A minibinder at the surface of a bacterial aldo/keto reductase

The starting design is a helical minibinder of 85 residues that rests against a bacterial aldo/keto reductase, mainly through its first and fifth helices. All structures and binding effects described here are model predictions, and experiments might show something different.

Target sequence: MRDTTGSGASRRQVMQGAAGLAAAALARPANAADRPAGGTPSGPSPIMKAIPRTGESVPAIGLGTYQTFDLLPGMPRDHLQEVVRQAWEGGARVFDTSPLYGASEVNVGAFKAALGLDRGMFITNKIWSTGEFLGDDSHARRSMEQSQLRLWREKIDAFQCHSLVNVDVIVPLLKAWKKEGRIRYVGATHHEPAYFGILADWVEKGDLDMVQVHYSILERRAEERVLPAAQAKGTAVLVNMPLEKARLMKLVEGQPLPDFAAEFGARSWAQFFLKWVIAHPAITCAIPATANPAHAIDNMGALYGPLPDAGMRERMRRHVETLPGFADLPKMPWYPGKSYPGLIARARSELKSRS

Starting design: SDEIVIELLEKIVEDAGYRIINSLVDEAISRAKKVDKDKARELFNKYKGDKDKAKILEELKELLENYKEVLAIFIDLFVDYYIGF

Backbone model:
């Protein structure tokens, strides 16, 4: 779900300065649990999941940045900074990006620095190197260095082989970087179900700390092999497209939330869909994307309250399948009714207007 | 304007590599409905297999000038299939 709003948003909720002058003489390793968090100490605790291989605890909802964070420096971007603030204050710690997402890395870097959120932000990123660059590691190394500069972060927490491109070369490279202490986690990603068999093969090898996969109440094919393999091998699962790039939100437009949604604390359809996803025991973190601060607040509501059990997840699925238009949803274009001002979106729109 | 499209093509060429670009142009020509596919493939075959980034970019610019439907499908395939999310 993505939207552009928030140009008038207040910046009153500036990150507390406690992160600024941490005493260096207290030499203990930092982890996500030691980092300062915004918000009040008396509030409810977010739903946390352990990364299986380390036990590191992360909140089950994070933030994706594809399309939504592709705004050039100099354009009005205050609403995206507000998205980051609201996601963080709502409990998000996992922020996913890629060098292929236009200005996304630059924006994540700038906004986390402006808000003082670098300590505690768990950044997942990607390497994409093509066949002509496989003679050595120089292209991939340069890509990591550029990502470090754009994100204002020397040690990025996770690197993932983007869309399995040259995965048989890139995963060994990422493993070498992890062994050298340059990154903490090695992963691989794909969103197209046609590639889930290959993705599962890589999870089954046991070499991945995490896998990122398309998973939603509509698109469940990850359950066939990827999710069971991840459970068997202790692989964390990041979920992309949990709202079907807004198609699920379009489906439910004008539909009342069913009364039974209260049993798992969902107060909106976005929370309904996100709780369905993160309630699966294999899932570590779902990363919905938005450009709208109000939607960021709404998505983070899925971090709180109970989760549906397996029987309720089935009831939720059957209910959604009764909604008008459900059978046609797989044919619906991505991002229905959305328009984005980033380079990729504008270039595609310009070509269509002249094609 | 063409400037925006050319800027995106420059980023794609910098990051994608010639084999992926060639494969997606082939597929884009196959899917196109408004072009003479034989002529589009003739243009494409001039540069097929070239590893030089400047020549790859020149090929994509010629598609922009002469076969806009093919280029539009190519960009959609690259963005939706490889960038994706």
């Amino acid at each position: 779900m993505r939207d552009t709003t928030g140009s008038g948003a207040s910046r009153r909720q500036v990150m507390q300065g406690a992160a600024g002058l941490a005493a260096a003489a207290l030499a203990r390793p930092a982890n996500a649990a030691d980092r300062p968090a915004g918000g009040t100490p008396s509030g409810p605790s977010p739903i946390m999941k352990a990364i299986p291989r380390t036990g590191e605890s992360v909140p089950a909802i994070g933030l994706g940045t594809y399309q939504t964070f592709d705004l050039l420096p100099g354009m009005p971007r205050d609403h995206l900074q507000e998205v980051v603030r609201q996601a963080w204050e709502g409990g998000a710690r996992v922020f996913d990006t890629s060098p292929l997402y236009g200005a996304s890395e630059v924006n994540v870097g700038a906004f986390k620095a402006a808000l003082g959120l670098d300590r505690g932000m768990f950044i997942t990123n990607k390497i994409w190197s093509t066949g002509e660059f496989l003679g050595d590691d120089s292209h991939a190394r340069r890509s990591m260095e550029q990502s470090q500069l754009r994100l204002w972060r020397e040690k990025i927490d996770a690197f993932q082989c983007h869309s399995l491109v040259n995965v048989d070369v890139i995963v060994p490279l990422l493993k070498a970087w992890k062994k050298e202490g340059r990154i903490r986690y090695v992963g691989a990603t794909h969103h197209e179900p046609a590639y889930f068999g290959i993705l599962a093969d890589w999870v089954e090898k046991g070499d991945l700390d995490m896998v990122q996969v398309h998973y939603s109440i509509l698109e469940r094919r990850a359950e066939e092999r990827v999710l069971p393999a991840a459970q068997a091998k202790g692989t964390a699962v990041l979920v992309n497209m949990p709202l079907e790039k807004a198609r699920l939100m379009k489906l439910v437009e004008g539909q009342p939330l069913p009364d039974f949604a209260a049993e798992f604390g969902a107060r909106s359809w976005a929370q309904f869909f996100l709780k369905w996803v993160i309630a699966h025991p294999a899932i570590t973190c779902a990363i919905p994307a938005t450009a709208n601060p109000a939607h960021a607040i709404d998505n983070m509501g899925a971090l709180y309250g109970p989760l549906p059990d397996a029987g309720m997840r089935e009831r939720m699925r059957r209910h959604v399948e009764t909604l008008p238009g459900f059978a046609d949803l797989p044919k619906m274009p991505w991002y229905p009714g959305k328009s984005y001002p980033g380079l990729i979106a504008r270039a595609r729109s310009e070509l269509k207007s002249r094609s | 304007s063409d400037e925006i499209v050319i800027e995106l093509l420059e980023k794609i060429v910098e990051d994608a590599g010639y084999r992926i670009i060639n494969s997606l142009v082939d597929e884009a020509i196959s899917r196109a409905k408004k072009v003479d596919k034989d002529k589009a493939r003739e243009l494409f075959n001039k540069y097929k297999g070239d590893k030089d980034k400047a020549k790859i970019l020149e090929e994509l610019k010629e598609l922009l000038e002469n076969y806009k439907e093919v280029l539009a499908i190519f960009i959609d395939l690259f963005v939706d299939y490889y960038i994706g999310f």

Binder helix 1 lays I4, V5 and L8 along the target helix that carries L343, A347 and L351. Binder helix 5 meets the same helix with L71, I75 and V79, while its D76 and D80 form salt bridges to target R348. Binder A16, I20, F78 and Y82 gather around target W128, and the binder's C-terminus reaches in among target Y66, Y101, H191 and K245. Each candidate is made from the best design so far, the incumbent, and compared with it.

The first candidate carries Y81→K, replacing a helix 5 tyrosine that lies against target E192. Predicted affinity is essentially unchanged, and the starting design stays. The lysine only grazes target S163, H190, H191 and Y195, and forms no salt bridge with E192.

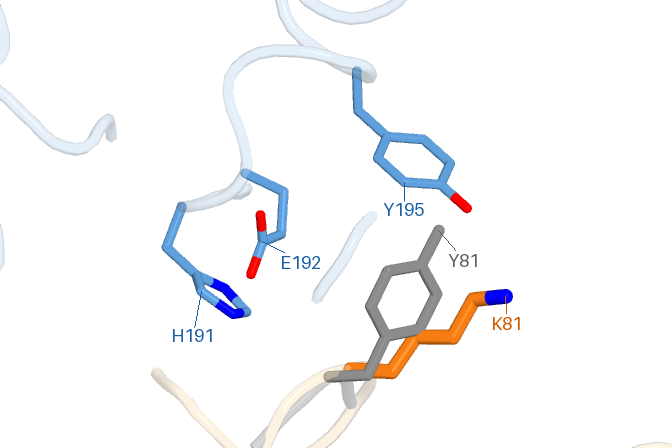
Y81→K beside target H191, E192 and Y195, with the old side chain in gray, the new one in orange and target residues in blue. Only one of the repeated predictions is pictured each time, with dashes for its possible hydrogen bonds; the text counts only contacts that most of the models share.

A16→I + D80→N alters a loop alanine touching target W128 and a helix 5 aspartate that pairs with target R348 and has a backbone hydrogen bond with H191. This candidate is expected to be a weaker binder and is set aside. It cannot be placed reliably on the target. Lost charge pairing or crowding at the tryptophan could be responsible, but the two effects cannot be separated.

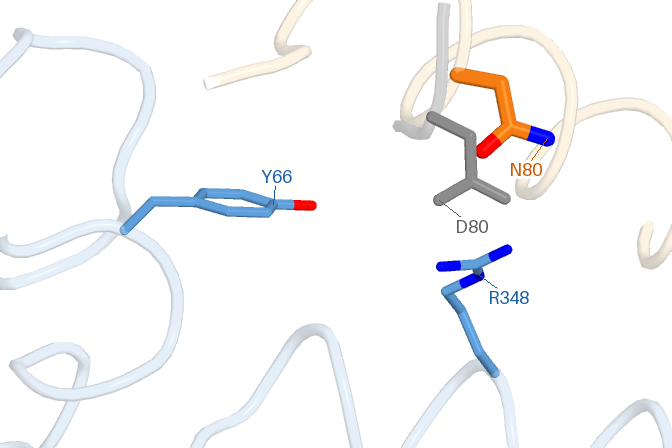
D80→N with target Y66 and R348.

In helix 5, K68→V replaces a lysine at the fringe of target R354 and S355. The mutation is expected to enhance affinity and joins the incumbent. Valine settles against both residues; elsewhere binder F85 gains target M241, and binder A72 loses target L351. Closer packing and the removal of a positive charge near the arginine may both help.

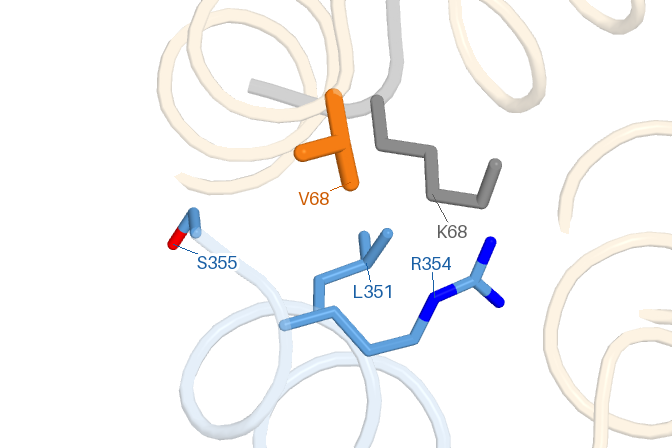
K68→V with target L351, R354 and S355.

G84→I adds a side chain in the C-terminal loop, where the incumbent's glycine lightly brushes target Y66, H191 and K245. Affinity is expected to fall, so glycine stays. The isoleucine contacts target Y66 and H191, with backbone hydrogen bonds to S163 and H191, and binder A72 regains target L351. These gains do not explain the loss, though a β-branched residue may restrict the loop unfavorably.

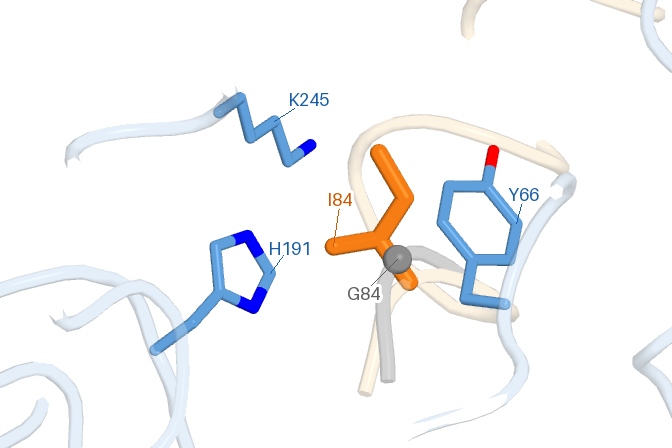
G84→I with target Y66, H191 and K245.

Y81→R returns to the tyrosine resting on target E192. The result is expected to be a much stronger binder and becomes the incumbent. Arginine makes only glancing contact with target S163, H190, H191 and Y195, while binder A72 again meets target L351. The contacts leave so large a gain unexplained. Positive charge alone seems insufficient, since lysine made no difference in the starting design.

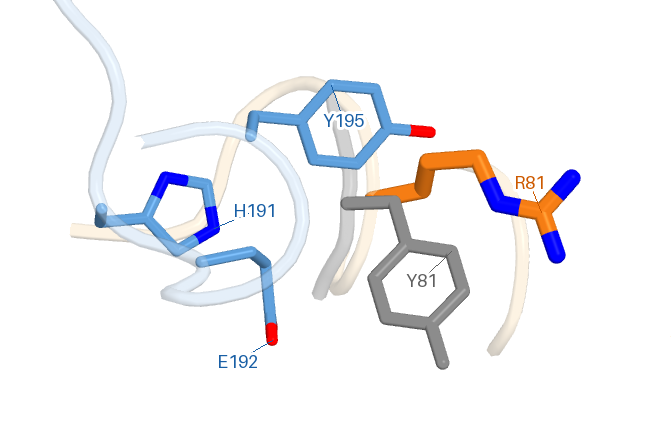
Y81→R with target H191, E192 and Y195.

D76→E lengthens a helix 5 acid that forms a salt bridge with target R348. Expected affinity is about the same, and the incumbent stands. Glutamate keeps the bridge, although binder D80 loses its own bridge to R348 and binder V79 leaves target I344. Either acid apparently serves at this position.

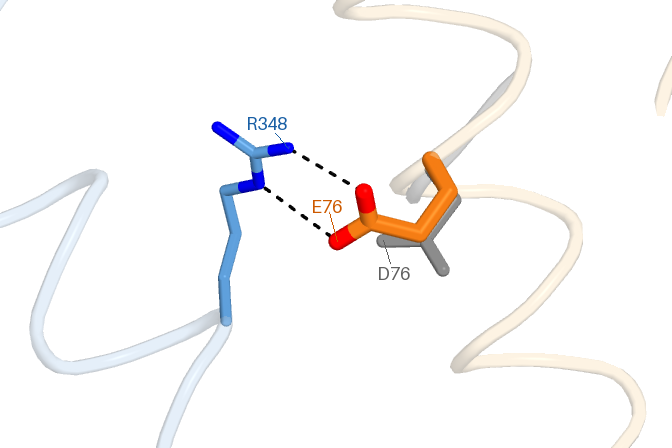
D76→E with target R348.

D76→Y puts an aromatic ring in place of that same partner of target R348. This mutation is expected to reduce affinity sharply and is dropped. No dependable bound arrangement emerges. Given that glutamate is tolerated, the likely cause is loss of the negative charge, perhaps compounded by the ring's bulk.

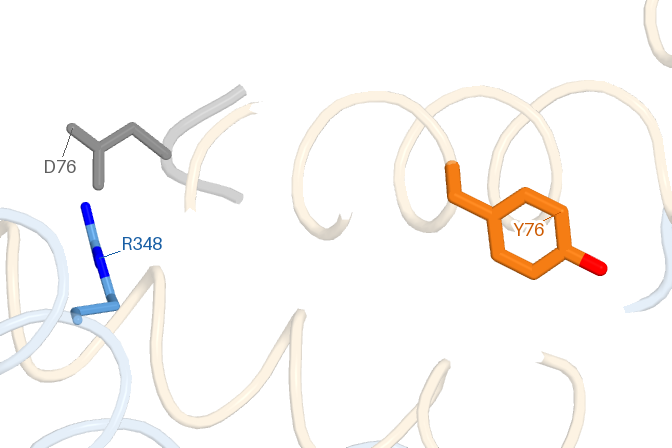
D76→Y laid onto the earlier design's pose, with target R348.

One turn along helix 5, V79→D changes a valine nestled against target I344 and R348. A far weaker binder is expected, and valine is retained. The candidate's position on the target is uncertain, so its contacts cannot be read. The site probably needs nonpolar surface, and burying a carboxylate would be costly even near an arginine.

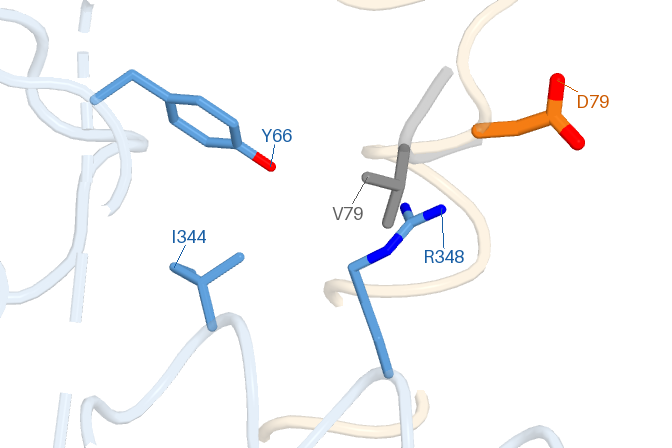
V79→D with target Y66, I344 and R348.

At the end of helix 1, D15→Y replaces an aspartate lying against target L100. The candidate is expected to be a stronger binder and takes over as incumbent. Tyrosine spreads across target P99, L100 and W128, and binder E14 gains a backbone hydrogen bond with target H139. An aromatic ring plausibly suits this nonpolar patch better than a small, charged group.

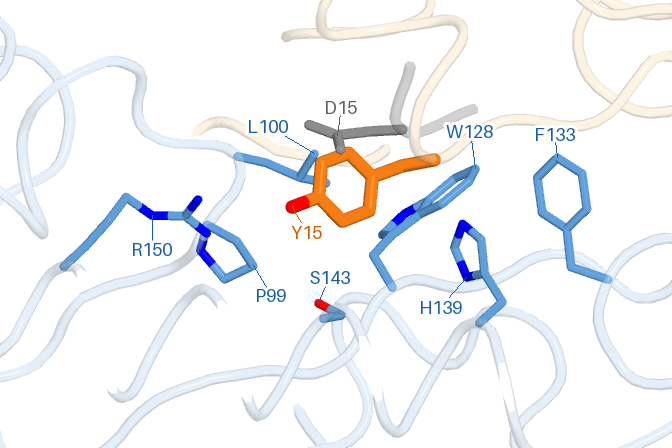
D15→Y with target P99, L100, W128 and H139 among the surrounding residues.

V68→D + G84→E changes both the valine against target R354 and S355 and the glycine that has a backbone hydrogen bond with target K245. Together they are expected to reduce affinity greatly, and neither is kept. The aspartate still touches R354 but loses S355. The glutamate contacts target Y66, has a backbone hydrogen bond with H191 and forms a salt bridge with K245. Binder Y67 gains a hydrogen bond to target R354, while binder V5 loses target A347. The new polar contacts may not repay the cost of stripping water from the acids, though neither mutation can be blamed alone.

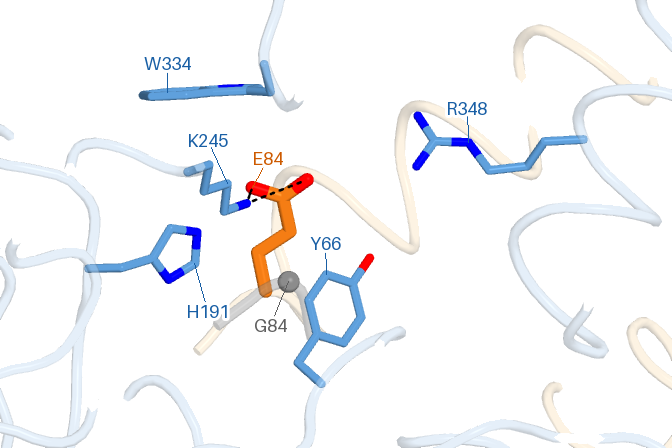
G84→E with target Y66, H191, K245, W334 and R348.

E7→R reverses the charge of a helix 1 residue that leans on target L343. Little change in affinity is predicted, and the incumbent remains. Arginine merely skims target L72 and L343, and binder V68 loses contact with target S355. This position appears to be peripheral and tolerant of either charge.

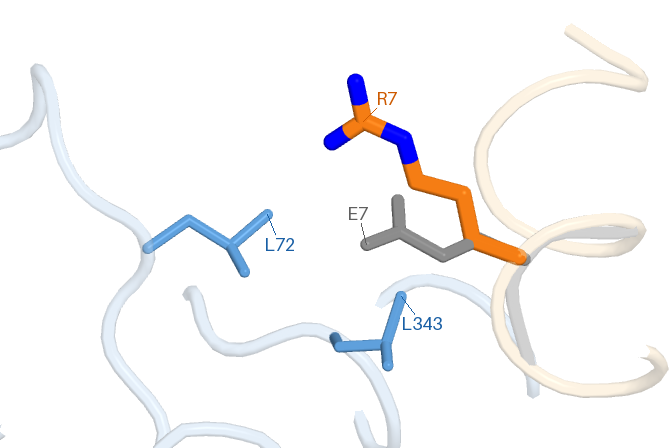
E7→R with target L72 and L343.

L71→K exchanges a helix 5 leucine seated on target L351. The candidate is expected to be a much weaker binder and is discarded. Lysine still reaches L351 but brings its charge close to target R354, and binder S1 and V5 lose their contacts with target E350. Repulsion, together with a charge placed in a nonpolar contact, is the likely reason.

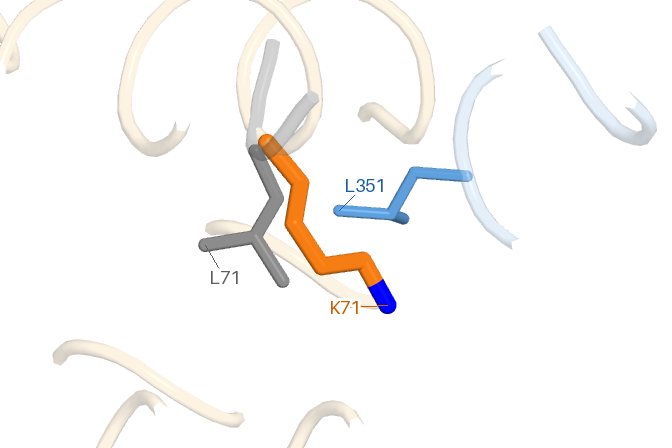
L71→K with target L351.

E69→S + V79→E alters a helix 5 glutamate that scarcely reaches target S355 and the valine against target I344 and R348. A steep reduction in affinity is expected, leaving the incumbent in place. The bound structure is too uncertain to interpret. The earlier aspartate result casts suspicion on an acid at binder position 79, although the serine may contribute.

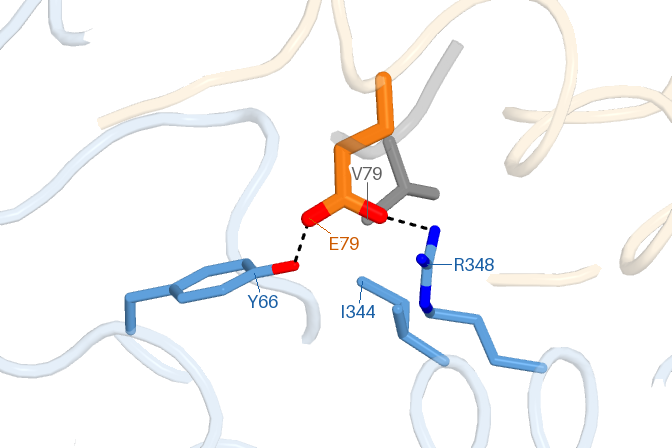
V79→E with target Y66, I344 and R348.

G84→M + F85→S remodels the C-terminus, where glycine has its backbone hydrogen bond with target K245 and phenylalanine lies among target H162, T189, H191, N240 and M241. The pair is expected to enhance affinity and is carried forward. Methionine fits against target Y66, H191, K245 and W334. Serine hydrogen-bonds to target H191, touches N240 and has backbone hydrogen bonds with Y101 and H162. Binder I4 also trades target L343 for L72. A flexible nonpolar chain followed by a small polar one may suit this mixed pocket, but the credit belongs to the pair.

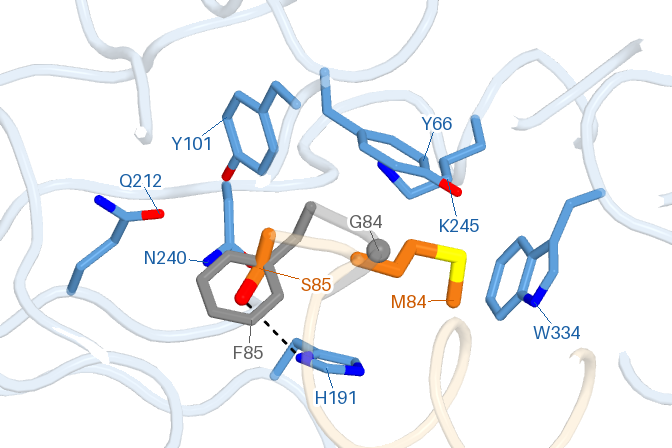
G84→M + F85→S with target Y66, Y101, H191, Q212, N240, K245 and W334.

The best design overall carries D15→Y + K68→V + Y81→R + G84→M + F85→S. It is expected to be a much stronger binder than the starting design, and its interface is predicted with confidence.

Final design: SDEIVIELLEKIVEYAGYRIINSLVDEAISRAKKVDKDKARELFNKYKGDKDKAKILEELKELLENYVEVLAIFIDLFVDRYIMS

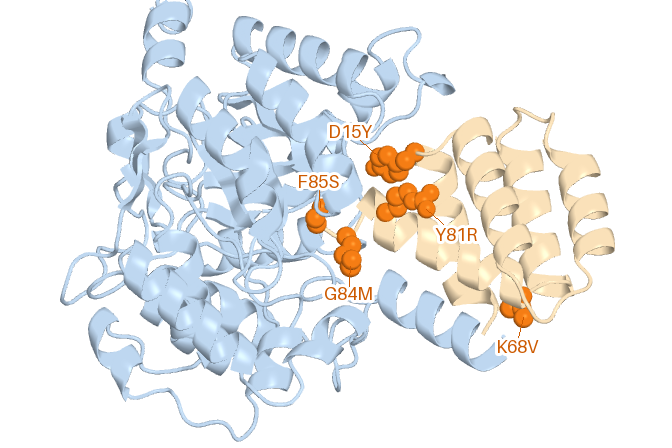
The final complex, with the target in pale blue, the binder in pale orange and side chains that differ from the start as orange spheres.

The predictions favor a binder that covers the target helix from L343 to R354 with nonpolar side chains, including valine at binder positions 68 and 79 and leucine at 71. Target R348 is best met by an acid at binder position 76, and probably also at 80. Tyrosine is favored at binder position 15, over target P99, L100 and W128, as is arginine at 81, for reasons the contacts do not reveal. At the binder's C-terminus, M84 and S85 are favored together, while position 7 accepts either charge. The changes to avoid in the binder are an acid at 79, lysine at 71 or 68 near target R354, tyrosine at 76, isoleucine at 84 beside F85, and acids at 68 and 84 in combination.